Q: The target is a TFIIB-type domain-containing protein from a Deltaproteobacteria bacterium: MFDDRDIEEEPKVKPQVPLSKIKFYEFDCPNCDANNPMNDGFKHDDEIVCLFCGLEFKVKTLSEDRFKLIPI

The starting design is a 92-residue minibinder: SPEYEAELAKIGAAILRDIAAGLKELLKMLKEDPKVANSPEFQEAYADLKEELNKIQKKNKKLIKRHWDVFDEVWNENMEILREWLKIISAQ

Modelled complex:
Amino acid sequence: MFDDRDIEEEPKVKPQVPLSKIKFYEFDCPNCDANNPMNDGFKHDDEIVCLFCGLEFKVKTLSEDRFKLIPI
Amino acid sequence: SPEYEAELAKIGAAILRDIAAGLKELLKMLKEDPKVANSPEFQEAYADLKEELNKIQKKNKKLIKRHWDVFDEVWNENMEILREWLKIISAQ
């Protein structure tokens, strides 16, 4: 992390677990809606690819059970 | 019931194995003659198999999770075929 504030960048109301450490193990592609299982998992700021359409995304973790995918 | 779920898992895995066989055959054709990728019939066959694969995976997310021992091998096989496909296409 290049930002000096990365140590405490989001001390919000209920930061129980660092979002950057949370892993997910599958995603639905926002472009083609295909389900992509990922046995090794992915986490915040990872770059992942939909194996069905080939588009790449950056992972933005929103909570312990939610994330969004930003097209690269 | 657990017995019913185990039977559904075996059926689902068998269907995924059939899909993997079809995808593998298309991948073999692509490797032997990359120009087949320009054929509309080839593109449609590949798209149809990917769509079937996606439908089965989405319909059976919970079943696959609960019966991973049945699905592990065929799941990884299908994903590896798709990865290899993307690798070949991106090299063009």

Where does it sit?

A: Binder helices 3 and 4 lie across target strands and loops, including a stretch around D33 to N39 and a loop bearing L51 and F52. All structures and effects here come from comparing computed models, not from measurements.

Q: Binder K50 rests on target F52 and hydrogen-bonds to its backbone, while K58 makes a salt bridge and backbone hydrogen bond with target D33. Does K50L with K58R help or harm binding?

A: It harms predicted binding, so the start remains the current lead. No reliable pose emerges. Leucine cannot make lysine's side-chain hydrogen bond, but either edit could be responsible.

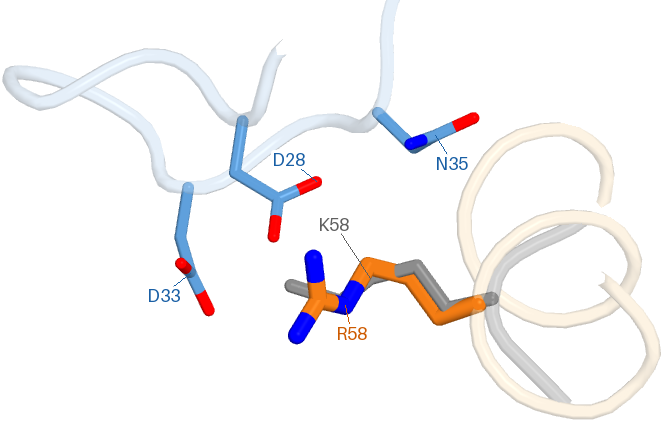
K58R laid onto the earlier pose near target D28, D33 and N35, with the old side chain gray, the new one orange and target residues blue. Each close-up shows one of several predicted models, with close polar atoms joined by dashes; the text follows the consensus of the predictions, so the two can differ.

Q: Binder R83 touches target L51. What is the effect of R83K together with K58E, at the lysine facing target D33?

A: Negative, in the prediction. The placement is uncertain, though glutamate plausibly turns attraction to D33 into repulsion.

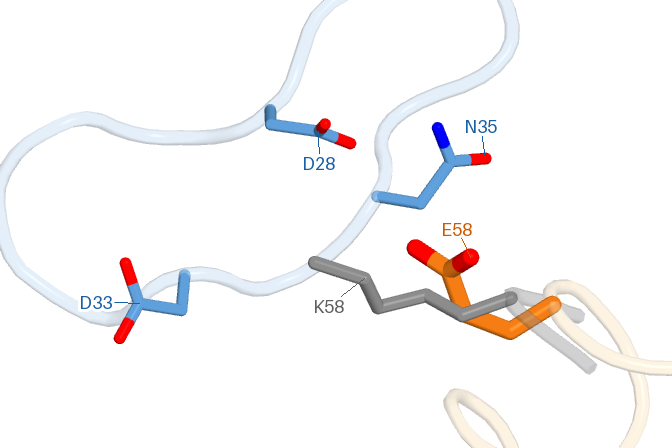
K58E beside target D28, D33 and N35.

Q: Binder N54 touches target A34 and F52 and hydrogen-bonds to the N35 backbone; S90 has no steady partner. Does N54M with S90K retain, exceed or fall short of the current lead's binding?

A: It is predicted to exceed it, and both edits carry forward. M54 keeps the packing without the hydrogen bond, and K90 forms a salt bridge with target E56. Greasier packing, the charge pair or both may contribute.

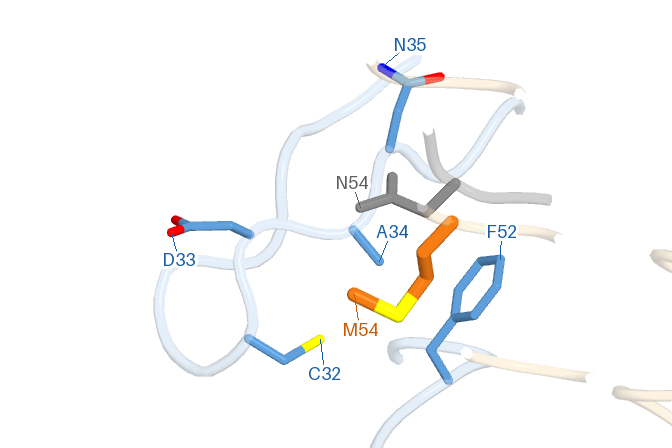
N54M among target A34, N35 and F52.

Q: Binder Q57 touches target N35 and hydrogen-bonds to its backbone, as K50 does with target F52. How does K50I with Q57T stack up?

A: Behind the current lead on modelled binding, with no dependable pose. The shorter, branched side chains may forfeit both hydrogen bonds.

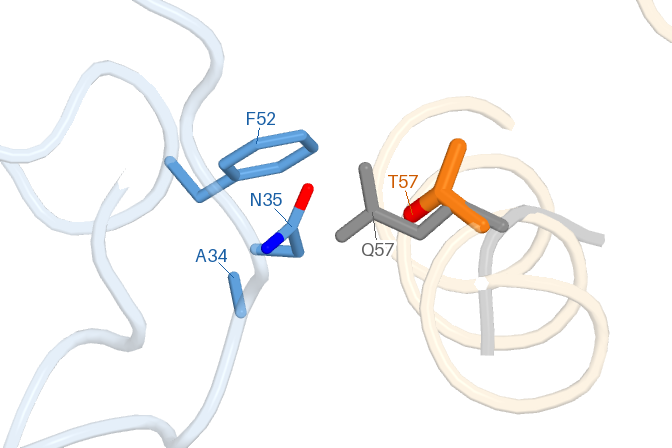
Q57T near target A34, N35 and F52.

Q: Binder W75 lies against target P37, while A6 makes no lasting contact. Does the variant with A6E and W75V lose affinity?

A: Yes, predicted affinity drops sharply. The pose is unresolved; valine may be too small to reach the proline, although A6E cannot be excluded.

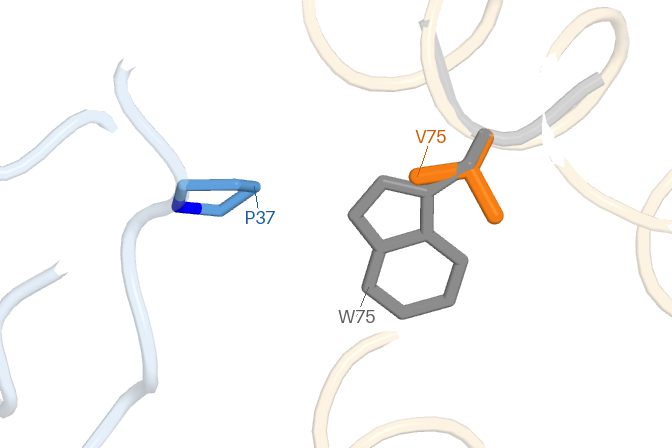
W75V laid onto the earlier pose beside target P37.

Q: Binder L82 sits against target L51 and F52. What is the binding consequence of L82I?

A: Greatly reduced binding is predicted, without a trustworthy pose. Isoleucine is similarly hydrophobic but branches nearer the backbone, so shape probably matters here.

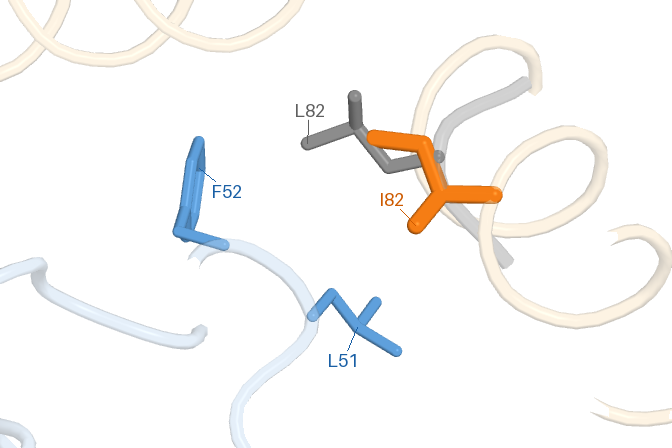
L82I beside target L51 and F52.

Q: Binder W85 has no steady target contact. Does W85I help or harm?

A: It helps predicted binding greatly and joins the current lead. I85 also stays off the target, while binder K90 gains packing against target G54. The contacts hardly explain so large a gain; perhaps helix 4 settles differently without the bulky ring.

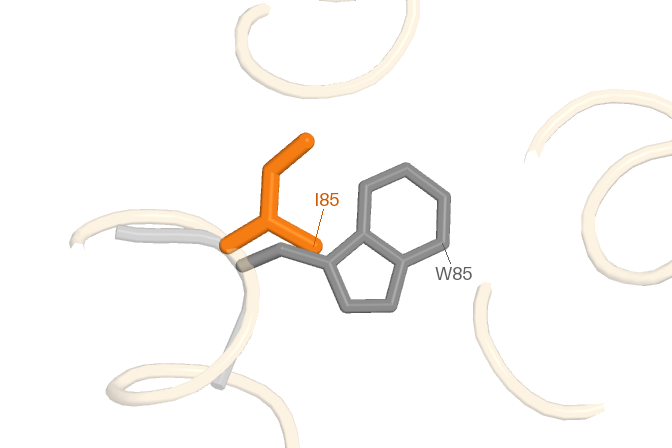
W85I, with no target residue close enough to draw.

Q: Binder L86 touches target V49, L51 and G54. What is the effect of L86E?

A: Strongly negative, as modelled. No convincing pose forms, probably because burying a charge against this nonpolar patch is costly.

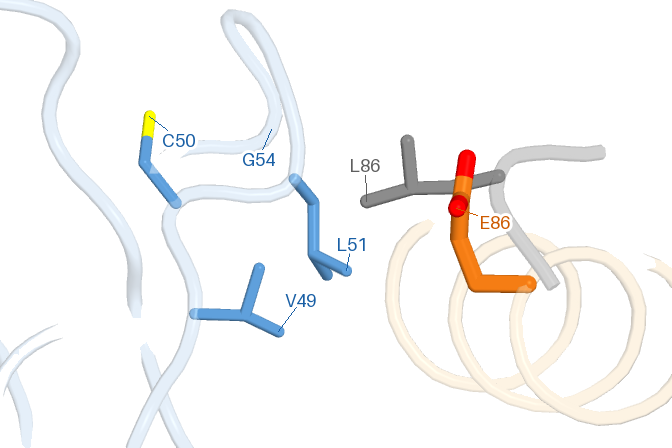
L86E near target V49, L51 and G54.

Q: Binder M54 contacts target A34 and F52, and W75 now only grazes target P37. Does M54K with W75I retain, exceed or fall short of the current lead's binding?

A: It exceeds it in the prediction, and both edits stay. K54 keeps the packing and hydrogen-bonds to the target C32 backbone, while I75 settles onto P37. Binder M79 gains target N36, N76 trades its hydrogen bond to target N39 for packing, and Q57 releases target N35. Lysine's nonpolar stem and polar tip may suit its site, and isoleucine may reach further than valine, but neither edit is isolated.

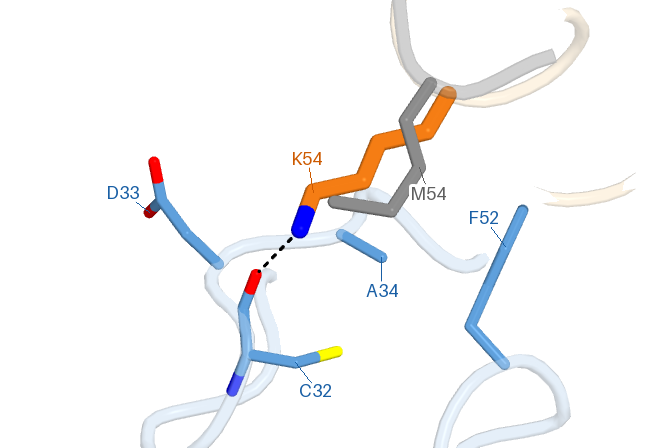
M54K among target C32, A34 and F52.

Q: Binder Y46 brushes target L51, and N76 leans on target N39. How does Y46F with N76K compare?

A: Its computed binding is behind the current lead's. F46 has no steady contact, and binder K90 loses its packing on target G54. Yet K76 adds a hydrogen bond to N39, binder Q57 regains its bond to target N35, and K58 pairs with target D28. The contacts do not readily explain the decline.

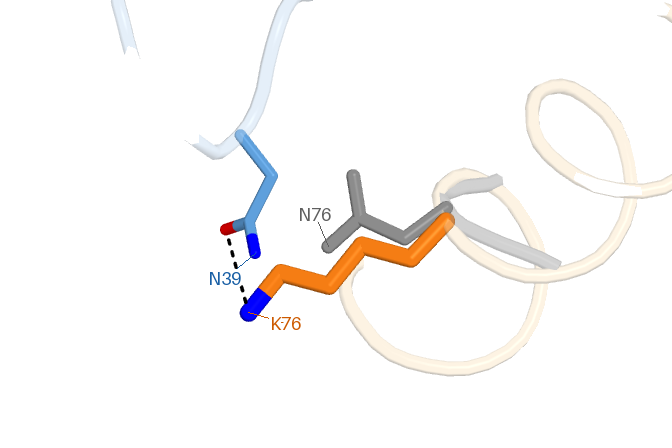
N76K beside target N39.

Q: Binder L53 and K54 both touch target F52, with K54 also reaching A34 and C32. Does L53E with K54E lose affinity?

A: Yes, a large loss is predicted. Both glutamates still pack, but the C32 hydrogen bond disappears. Binder Q57 gains target P37, and M79 loses target N36. Glutamate cannot donate that bond, and negative charges probably sit poorly beside the target's F52 ring and acidic D33.

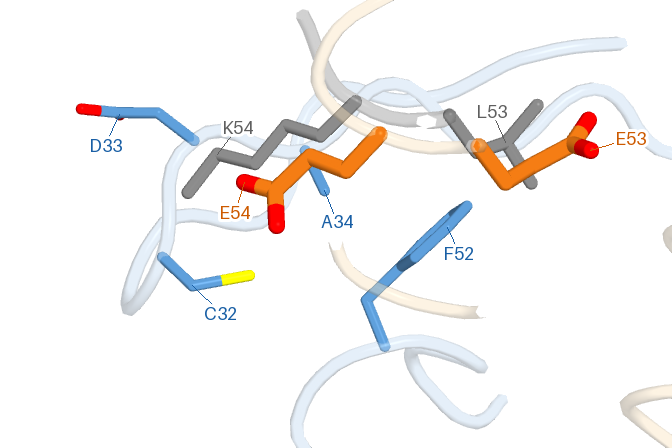
L53E and K54E near target C32, D33, A34 and F52.

Q: Binder M79 spans target N36, P37, L51 and F52, and K50 still holds F52. What follows from K50F with M79F?

A: Much weaker predicted binding, with no settled pose. A rigid ring may fit poorly where methionine can flex, and F50 lacks lysine's hydrogen-bonding tip.

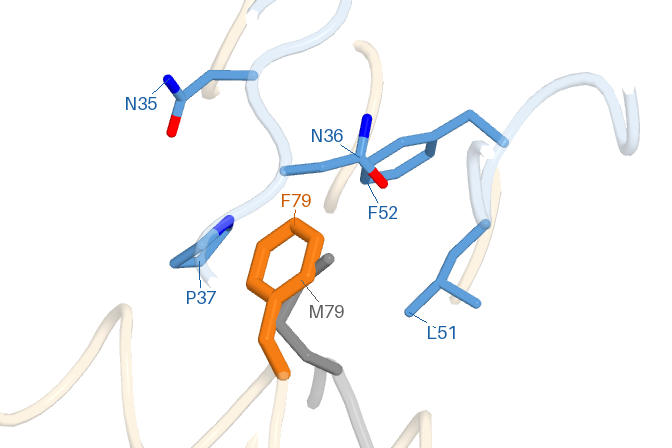
M79F among target N36, P37, L51 and F52.

Q: Binder E3 and I15, in helix 1, have no steady target partners. Does E3A with I15E help or harm?

A: Neither, really, by prediction, so the current lead stays. Binder Q57 regains its bond to target N35 and M79 loses target N36, but both edited positions remain off the interface, which probably explains the tolerance.

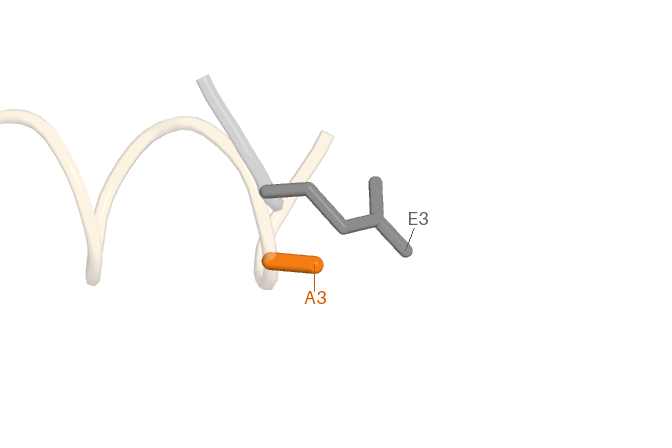
E3A, with no target residue within drawing range.

Q: Binder K65 skims target E26. What is the effect of K65Y together with K54F, at the lysine contacting target C32, A34 and F52?

A: Strongly negative for predicted binding, and the pose changes. F54 now meets target V49, L51, F52 and G54, while Y65 touches F52 and hydrogen-bonds to the N35 backbone. The new rings may encourage a different, poorer arrangement.

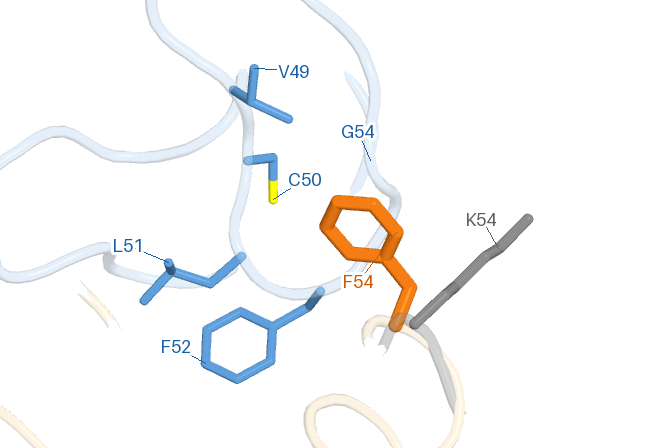
K54F near target V49, L51, F52 and G54, with the old binder laid onto the new pose.

Q: Binder K90 touches target G54, hydrogen-bonds to its backbone and pairs with E56. Does K90E with M79F, at the methionine over target P37 and F52, retain, exceed or fall short of the current lead's binding?

A: It is expected to fall far short. E90 faces the like charge of E56, and F79 keeps only P37 and F52. Binder I75, N76 and L82 lose target P37, N39 and F52, respectively. Repulsion and an ill-fitting ring could both contribute.

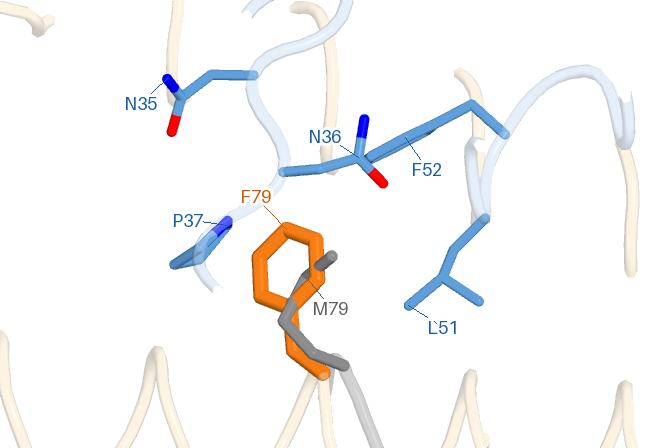
M79F near target N36, P37, L51 and F52.

Q: Binder E32 and L63 make no lasting target contact. How does E32A with L63I stack up?

A: Roughly level on predicted binding, and neither is kept. The new side chains also miss the target, likely explaining the indifference.

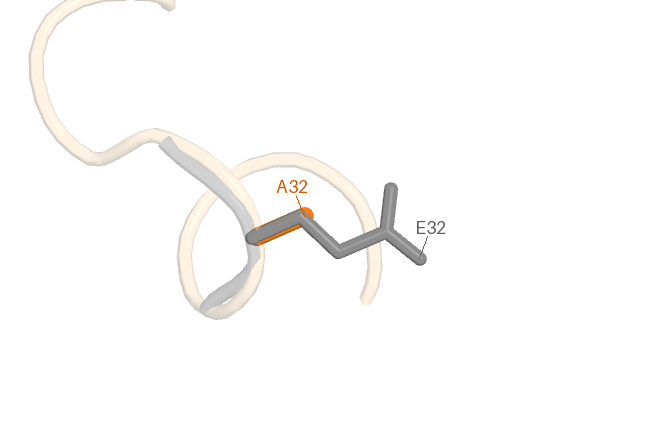
E32A, with no target residue near enough to show.

Q: Binder K87 also lacks a steady partner. Does K87I lose affinity?

A: No, predicted affinity is preserved, presumably because I87 does not engage the target either. The current lead is unchanged.

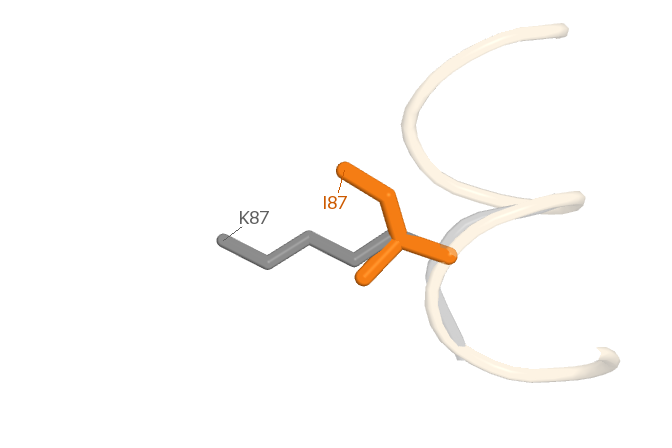
K87I, with no target residue close enough to appear.

Q: Which design is best overall?

A: The one carrying N54K, W75I, W85I and S90K, with a confidently modelled interface and far better predicted binding than the start: SPEYEAELAKIGAAILRDIAAGLKELLKMLKEDPKVANSPEFQEAYADLKEELKKIQKKNKKLIKRHWDVFDEVINENMEILREILKIIKAQ

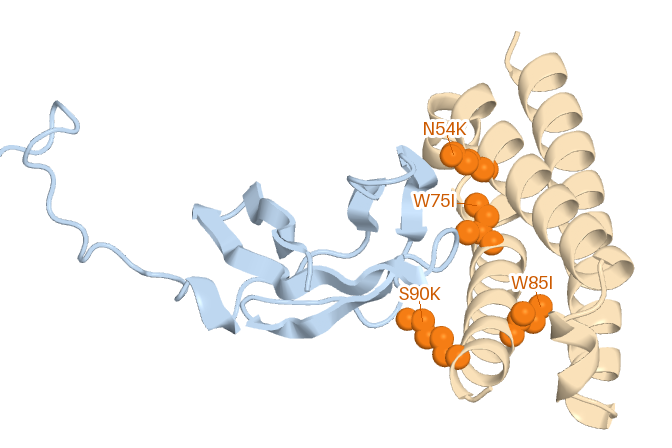
The whole final complex, with the target pale blue, the binder pale orange and side chains differing from the start as orange spheres.

Q: What does this target want from a binder?

A: The predictions favor closely fitted hydrophobic side chains around target L51, F52 and P37: leucines at binder 53, 82 and 86, flexible methionine at 79 and isoleucine at 75, with R83 also resting on L51. Around them, they favor lysines. Binder K50 and K54 combine packing with hydrogen bonds to the target backbone, while K58 and K90 pair with target D33 and E56. Off the interface, isoleucine is preferred to tryptophan at binder 85.

They most clearly disfavor isoleucine at binder 82 and glutamate at 86. Paired edits, where blame is less certain, also argue against glutamate at 53, 54, 58 or 90, phenylalanine at 54 or 79, valine at 75, and replacing K50.